Mutations at the interface between a minibinder and an LTD domain-containing protein

The target is a bacterial LTD domain-containing protein, possibly a single domain of it: MKSLKVTQGKPNPTGKDRLGSATPNSQLVGEWMDIKNSGTEDYLMAGIALQHVAYTAGYPNGIWTNVLNFTEGTLEVGKVVRIHSGSKPDFLSWEDQSGADFHVYTNGDYVWNNDKSDRPRIVSGGSDSVIDETMYDAYPPEGEILKRIGNKLE

The starting design is an 88-residue minibinder: MTIKEFAERINEVTLEELKEFAESLNAEELKELKLALIKSMDDRFDEMEEEGASEEEAKAQVDRKDAVFSVQGPVMYRKALEEEARNQ

Predicted starting complex, target first:
């Protein structure tokens, strides 16, 4: 059985996100979501993407947006890959390192909604096949790692 | 010097002084230091926004926040691992 799940994440890391247009990478990498291989066989990750719902002036009701596209690699049974905002740092804190076997980075700005809910989901073939989807409520607590309980991160 | 007192001086101390202070703390105290540093640096961000800091000044302060945690983080990580090993 092949199965990928969004199992936990930290959408609202502790601290102020930016000063003007400047963003500290130490803060960016504290924002992340985990994908776990919850199945019984290894998962080829090429063609898999993590998505979220972005809200923009053109899409006030939200639009599915890619967070990270996997182009290669295998996620072994029971292993966890953590997808961070920002760029790979020289050092990743224990809190942001612990509980994951692999770490990848979007090389981008903040992703996960704070003043609105969000919907992390795993897709293949673009958005044609939804492998897993969860959600968290608006105003996720600062610095908290949300855990998967049923269909929700909390 | 208390953790709070040290953190309030974070924009005045060298990174070496930060490392030395962090090395004197245990894993739990390092968690407290991390939160205190975040608060002090974020308070400085707020002050700089109110003062109308330039883009160059903002970038420099953001880079300092990154540098501070590039020092504090490894110390906290190592001491957390040491504590975990003692509990096994």
């Amino acid at each position: 059985m092949k199965s990928l799940k969004v199992t936990q994440g930290k959408p609202n890391p502790t601290g102020k996100d930016r000063l003007g247009s400047a963003t500290p990478n130490s803060q960016l990498v504290g924002e992340w979501m985990d994908i776990k291989n919850s199945g019984t066989e290894d998962y080829l990750m090429a063609g898999i993407a993590l998505q979220h719902v972005a809200y923009t002036a053109g899409y006030p009701n939200g639009i599915w947006t890619n967070v990270l596209n996997f182009t290669e690699g295998t996620l072994e049974v029971g292993k966890v890959v953590r997808i961070h905002s920002g760029s790979k740092p020289d050092f990743l804190s224990w809190e942001d390192q612990s509980g994951a076997d692999f770490h990848v980075y979007t090389n981008g700005d903040y992703v996960w909604n704070n003043d609105k809910s969000d919907r992390p989901r795993i897709v293949s073939g673009g958005s044609d096949s939804v492998i897993d989807e969860t959600m968290y409520d608006a105003y996720p607590p600062e610095g908290e790692i949300l855990k998967r309980i049923g269909n929700k991160l909390e | 010097m208390t953790i709070k007192e040290f953190a309030e001086r974070i924009n005045e101390v060298t990174l070496e002084e930060l490392k030395e202070f962090a090395e004197s703390l245990n894993a739990e105290e390092l968690k407290e230091l991390k939160l205190a540093l975040i608060k002090s640096m974020d308070d400085r961000f707020d002050e700089m926004e109110e003062e109308g800091a330039s883009e160059e000044e903002a970038k420099a302060q953001v880079d300092r926040k990154d540098a501070v945690f590039s020092v504090q983080g490894p110390v906290m990580y190592r001491k957390a691992l040491e504590e975990e090993a003692r509990n096994q």

All structures and outcomes described here are computed rather than measured, and real binding may differ.

The first step mutates binder glutamate 49 and phenylalanine 69, both to arginine. In this variant, predicted recognition of the target is far poorer than in the starting design, which remains the working design. Glu49 originally forms a salt bridge with target Lys16 and rests against target Leu19, while Phe69 only grazes target Ser26. The variant cannot be placed reliably on the target. Repulsion between Arg49 and the lysine is plausible, but neither mutation is tested alone.

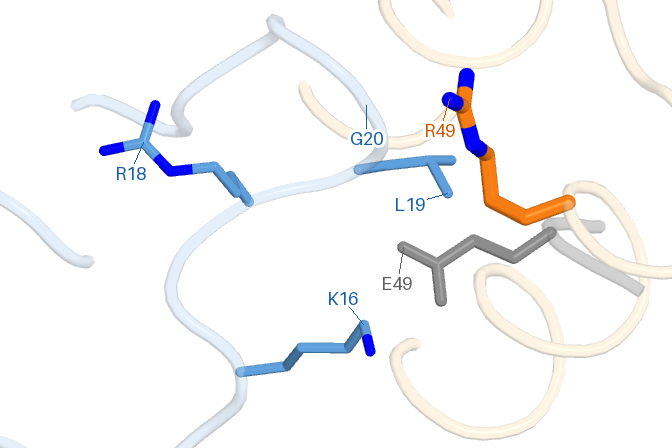
Glutamate 49 to arginine, overlaid on the earlier pose, with the old side chain gray, the new one orange, and target Lys16, Arg18, Leu19 and Gly20 blue. These views use one predicted model apiece and draw its polar contacts as dashes; some don't hold up in repeat predictions, and the text doesn't count them.

Mutating alanine 58 to serine and glycine 73 to asparagine gives a probable large improvement. Binder residue 58 lies against target Leu19 either way. Gly73 scarcely reaches target Phe91, whereas Asn73 hydrogen bonds to its backbone and fits against target Phe91, Leu92 and Ser93. Binder Lys34 also gains a hydrogen bond to that serine. The asparagine's amide appears to suit this loop, although Ser58 may contribute too. Both mutations are carried forward.

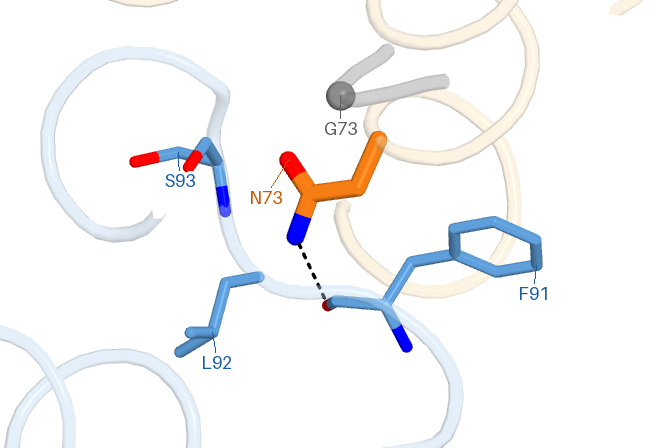
Glycine 73 to asparagine, with target Phe91, Leu92 and Ser93.

Swapped into the working design, aspartate 42 to tryptophan and glutamine 61 to phenylalanine are predicted to impair binding severely. Binder Asp42 sits against target Gly15 and Lys16 and hydrogen bonds to the lysine's backbone, while Gln61 touches target Leu19. No dependable complex emerges with the aromatic replacements, perhaps because of their bulk or the missing carboxylate, and both are discarded.

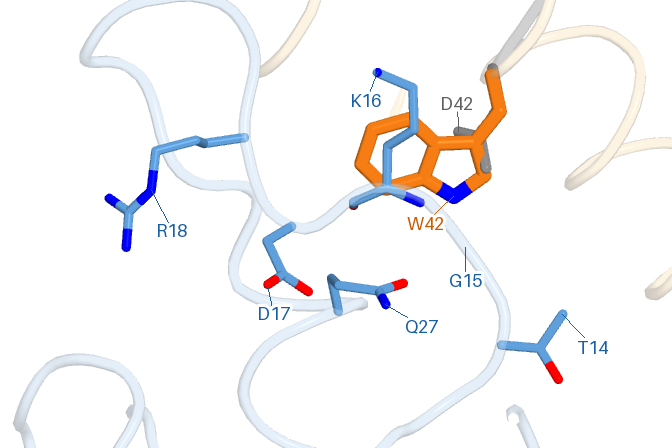
Aspartate 42 to tryptophan, overlaid on the earlier pose, with target Thr14 through Arg18 and Gln27.

The binder with glutamate 49 to isoleucine and aspartate 66 to glycine is expected to bind far less avidly than the working design. Binder Asp66 lies against target Pro24 and Asn25, hydrogen bonding to the backbone of target Asn25 and Ser26 and to the serine's side chain. Glycine cannot supply these bonds and may loosen the helix, while isoleucine removes a charge near target Lys16. Either could matter, as the variant's placement is uncertain. Neither is kept.

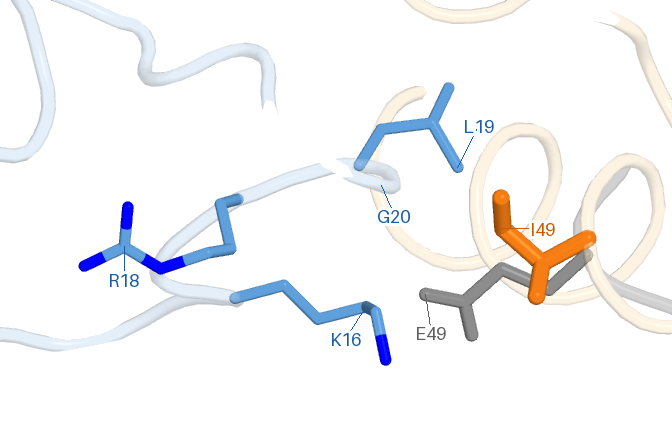
Glutamate 49 to isoleucine, overlaid on the earlier pose, with target Lys16, Arg18, Leu19 and Gly20.

For aspartate 66 to glutamate alone, the prediction is a setback. Glu66 preserves the hydrogen bonds to target Asn25 and Ser26. Despite gains elsewhere, however, binder Val62 loses target Thr23 and binder Lys65 loses target Pro24. The longer side chain may hold this loop slightly away from the helix, suggesting that length matters even when charge is conserved. Asp66 stays.

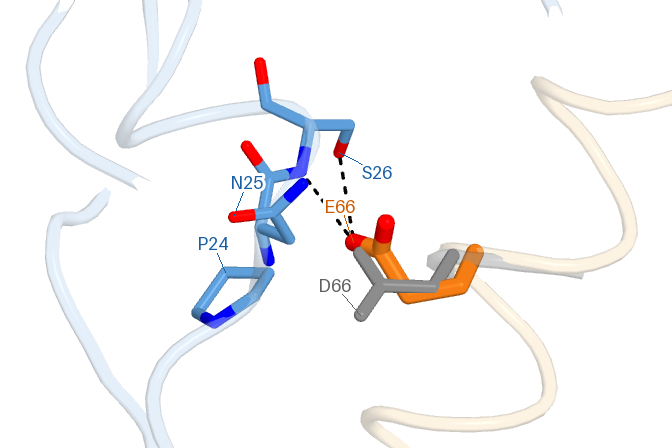
Aspartate 66 to glutamate, with target Pro24, Asn25 and Ser26.

With tyrosine 77 to valine and alanine 80 to lysine, modelled recognition improves over the working design. Tyr77 touches target Trp94 and Gln97, and the smaller Val77 here keeps only the tryptophan. Residue 80 meets the same ring before and after, and binder Glu84 now joins it. A compact side chain beside a long, flexible one may accommodate the indole better. The pair enters the working design.

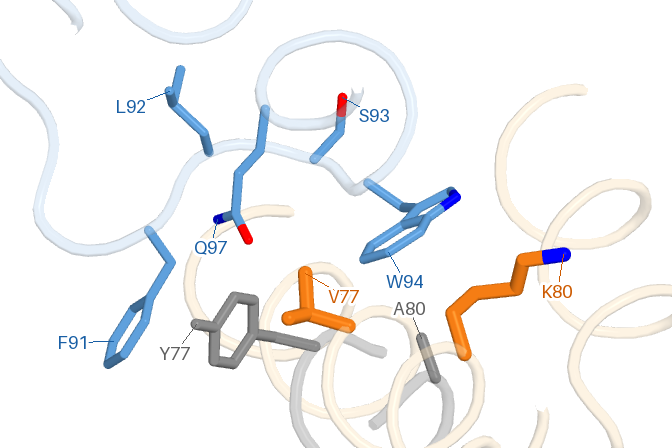
Tyrosine 77 to valine and alanine 80 to lysine, with target Phe91 through Trp94 and Gln97.

The next step, lysine 65 to tyrosine, is a probable improvement. Both side chains lie against target Pro24, but tyrosine adds a hydrogen bond to target Gln27. Binder Phe45 also reaches the proline, while binder Phe69 leaves target Ser26. Tyrosine seems to fit because it offers a flat ring to the proline and a hydroxyl to the glutamine. The gain belongs to this single mutation, which is retained.

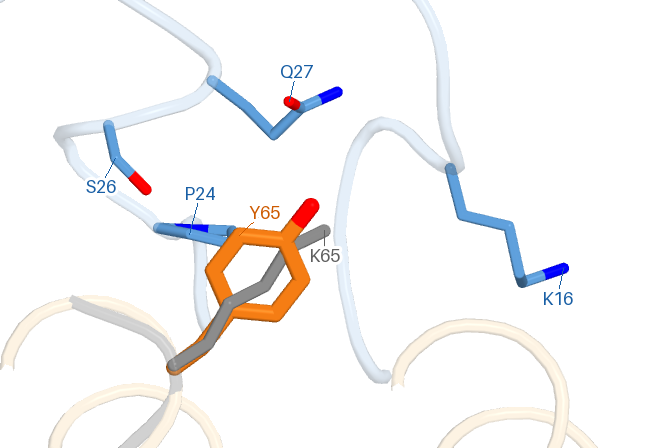
Lysine 65 to tyrosine, with target Lys16, Pro24, Ser26 and Gln27.

Introduced together, phenylalanine 45 to asparagine and methionine 48 to arginine greatly impair computed binding. Binder Phe45 covers target Lys16, Arg18, Leu19 and Pro24, and Met48 also touches the leucine. The variant has no trustworthy bound arrangement. Polar replacements presumably strip away the nonpolar surface on which this loop rests, and the working design is unchanged.

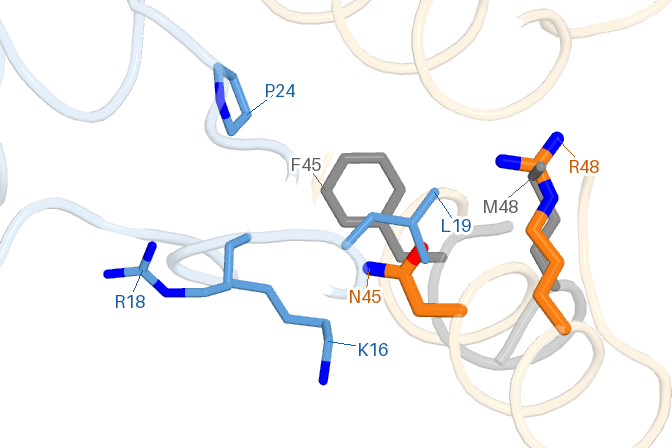
Phenylalanine 45 to asparagine and methionine 48 to arginine, overlaid on the earlier pose, with target Lys16, Arg18, Leu19 and Pro24.

A binder carrying aspartate 42 to valine and glutamate 49 to aspartate is expected to bind less avidly than the working design. Val42 keeps target Gly15 but loses Lys16, including the backbone hydrogen bond, and the shorter Asp49 hardly reaches target Leu19. Binder Phe45 and Asp46 also part from the lysine, breaking the Asp46 salt bridge. A looser hold on this loop likely explains the result, and both mutations are dropped.

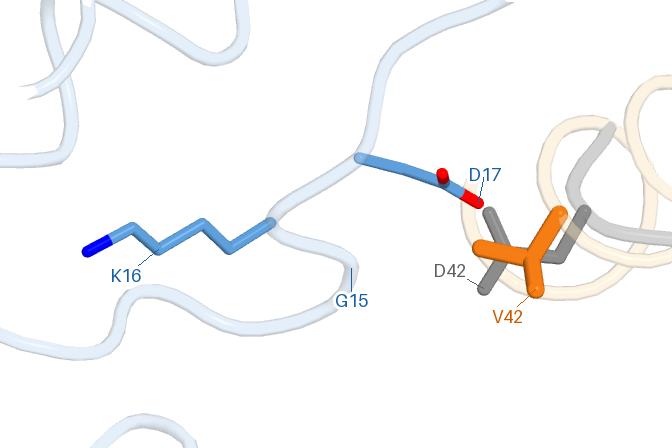
Aspartate 42 to valine, with target Gly15, Lys16 and Asp17.

For lysine 34 to serine with leucine 35 to threonine, the computed result is roughly neutral. Lys34 hydrogen bonds to target Ser93 and forms a salt bridge with target Glu95, while Leu35 brushes target Thr14. Neither replacement makes a lasting contact, so these interactions appear dispensable, perhaps because water competes for the polar ones. The working design stands.

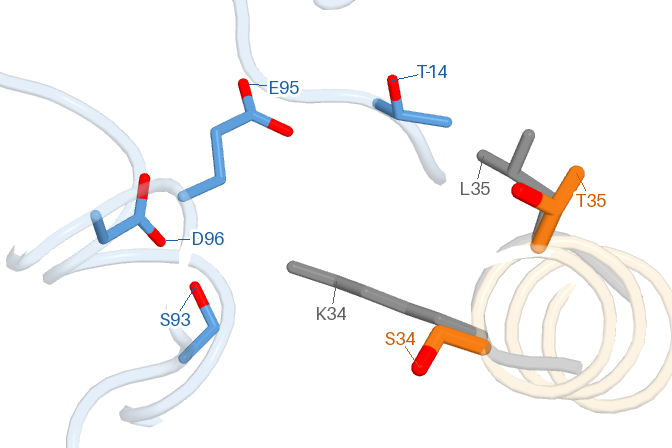
Lysine 34 to serine and leucine 35 to threonine, with target Thr14, Ser93, Glu95 and Asp96.

In the variant with glutamate 55 to histidine and glutamate 84 to leucine, predicted recognition about equals that of the working design. His55 turns a glancing contact with target Ser21 into a hydrogen bond, and Leu84 lies against target Trp94 as the glutamate does. An added bond and a more hydrophobic neighbor for the ring thus bring no evident net benefit, and neither is adopted.

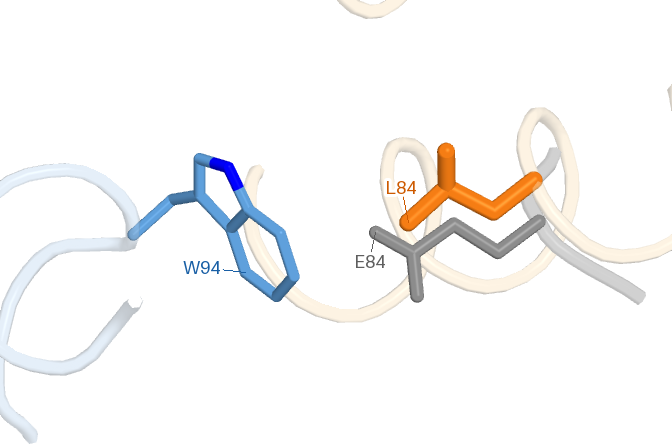
Glutamate 84 to leucine, with target Trp94.

Mutating aspartate 66 to proline and proline 74 to glutamine gives a probable severe impairment. The original residues engage target Pro24 through Ser26 and target Phe91, respectively, and the variant finds no well-defined position. Proline cannot reproduce the aspartate's hydrogen bonds and may distort the helix, although Gln74 could also be costly. The pair is rejected.

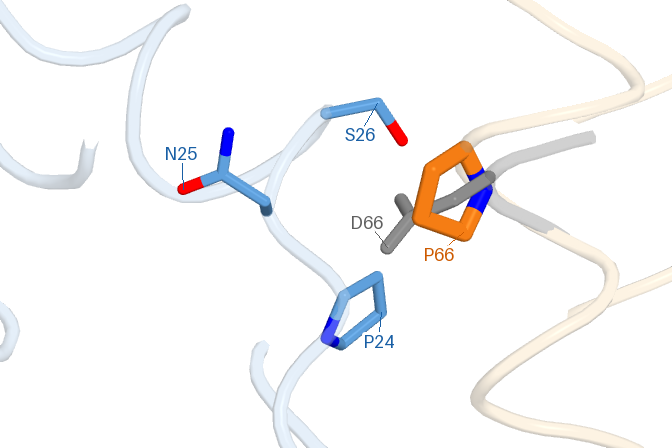
Aspartate 66 to proline, overlaid on the earlier pose, with target Pro24, Asn25 and Ser26.

Placed in the working design, alanine 67 to glutamate and lysine 80 to arginine weaken predicted binding. Residue 67 has no persistent target contact in either form, and Arg80 still touches target Trp94, so the local contacts offer no explanation. Farther away, binder Asp42 loses target Gly15 and Lys16, and both it and binder Asp46 approach the like charge of target Asp17, which may be unfavorable. Neither mutation is retained.

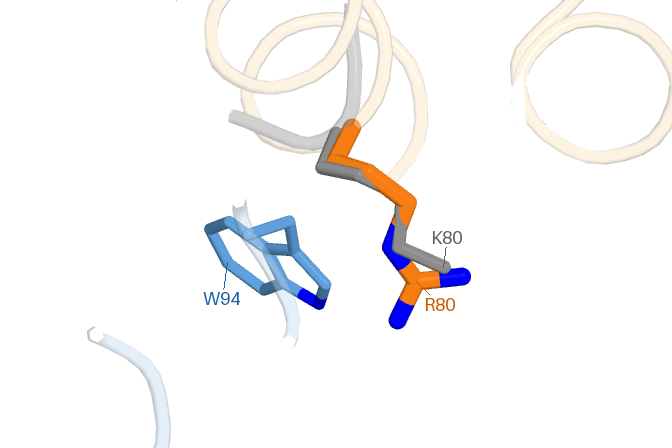
Lysine 80 to arginine, with target Trp94.

With aspartate 42 to lysine and lysine 80 back to alanine, the binder is expected to bind far less avidly. Lys42 forms a salt bridge with target Asp17 but gives up target Gly15 and Lys16. Binder Phe45 and Asp46 also lose that target lysine, while Ala80 still touches target Trp94. The new charge pair seems a poor trade, though the reversion may share responsibility. Both mutations are set aside.

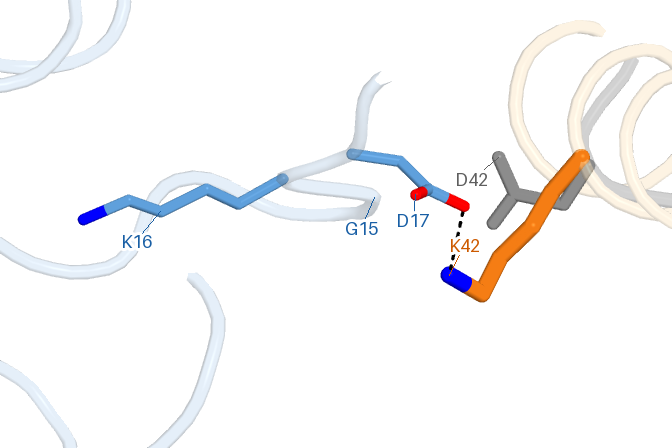
Aspartate 42 to lysine, with target Gly15, Lys16 and Asp17.

For valine 62 to leucine with proline 74 to aspartate, the prediction is a large setback. Leu62 keeps target Ala22 and Pro24 but loses Thr23, and Asp74 puts a charge where proline meets target Phe91. The binder shifts, and its Asp42 separates from target Gly15 and Lys16. Extra bulk, a carboxylate against an aromatic ring, or both may drive this movement. Neither mutation is kept.

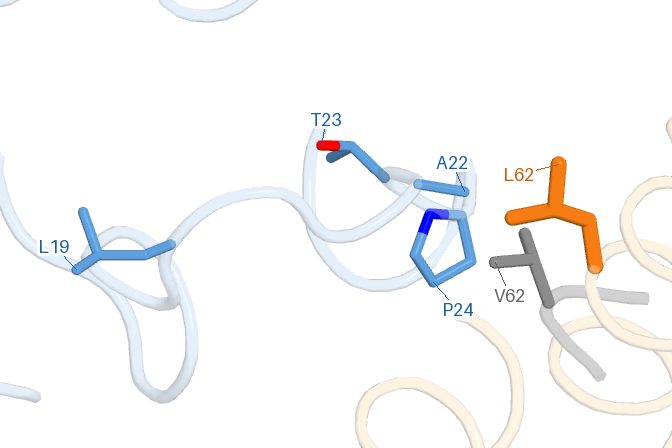
Valine 62 to leucine, with target Leu19, Ala22, Thr23 and Pro24.

In the variant with tyrosine 65 to asparagine and proline 74 to isoleucine, modelled recognition is poorer than in the working design. Asn65 appears too short to reach target Pro24 and Gln27, and binder Phe45 also loses that proline. Ile74 maintains contact with target Phe91. The decline agrees with the earlier gain from tyrosine, although isoleucine may contribute, and the pair is discarded.

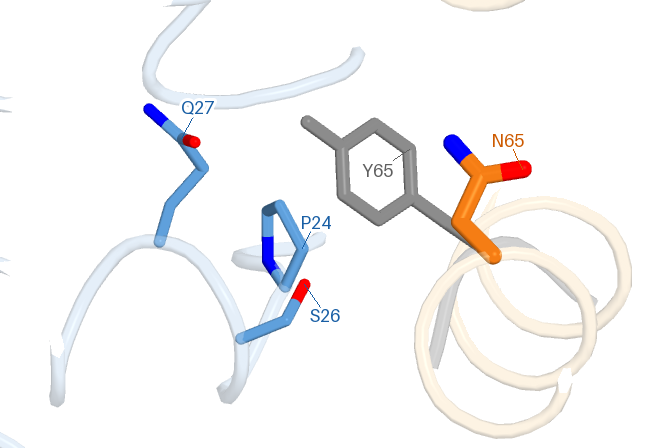
Tyrosine 65 to asparagine, with target Pro24, Ser26 and Gln27.

The best design overall carries Ser58, Tyr65, Asn73, Val77 and Lys80. It has a confidently modelled interface and is predicted to be far better than the start.

Its sequence is: MTIKEFAERINEVTLEELKEFAESLNAEELKELKLALIKSMDDRFDEMEEEGASEEESKAQVDRYDAVFSVQNPVMVRKKLEEEARNQ

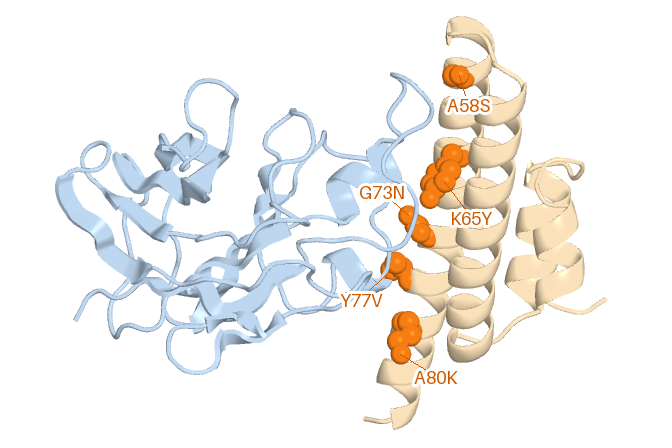
The final complex, with the target pale blue, the binder pale orange, and side chains that differ from the start as orange spheres.

The predictions favor a binder whose third and fourth helices support the target's loops with closely fitted side chains. Binder Asp42 and Asp66 supply short carboxylates that bond to target backbone, and binder Asp46 pairs with target Lys16. Binder Phe45, Met48 and Val62 provide a nonpolar surface around target Leu19 and Pro24, while position 65 favors an aromatic ring able to hydrogen bond to target Gln27. Along target Phe91 through Trp94, the preferred binder combination is an amide at 73, proline at 74, a compact hydrophobe at 77 and lysine at 80. Binder positions 34, 35, 55 and 84 appear more tolerant.

Although most of the evidence comes from paired mutations, the predictions argue against replacing binder Asp42, lengthening or removing the carboxylate at 66, making 45 and 48 polar, or enlarging 62 while charging 74. They also disfavor new contacts gained at the expense of the hold on target Lys16.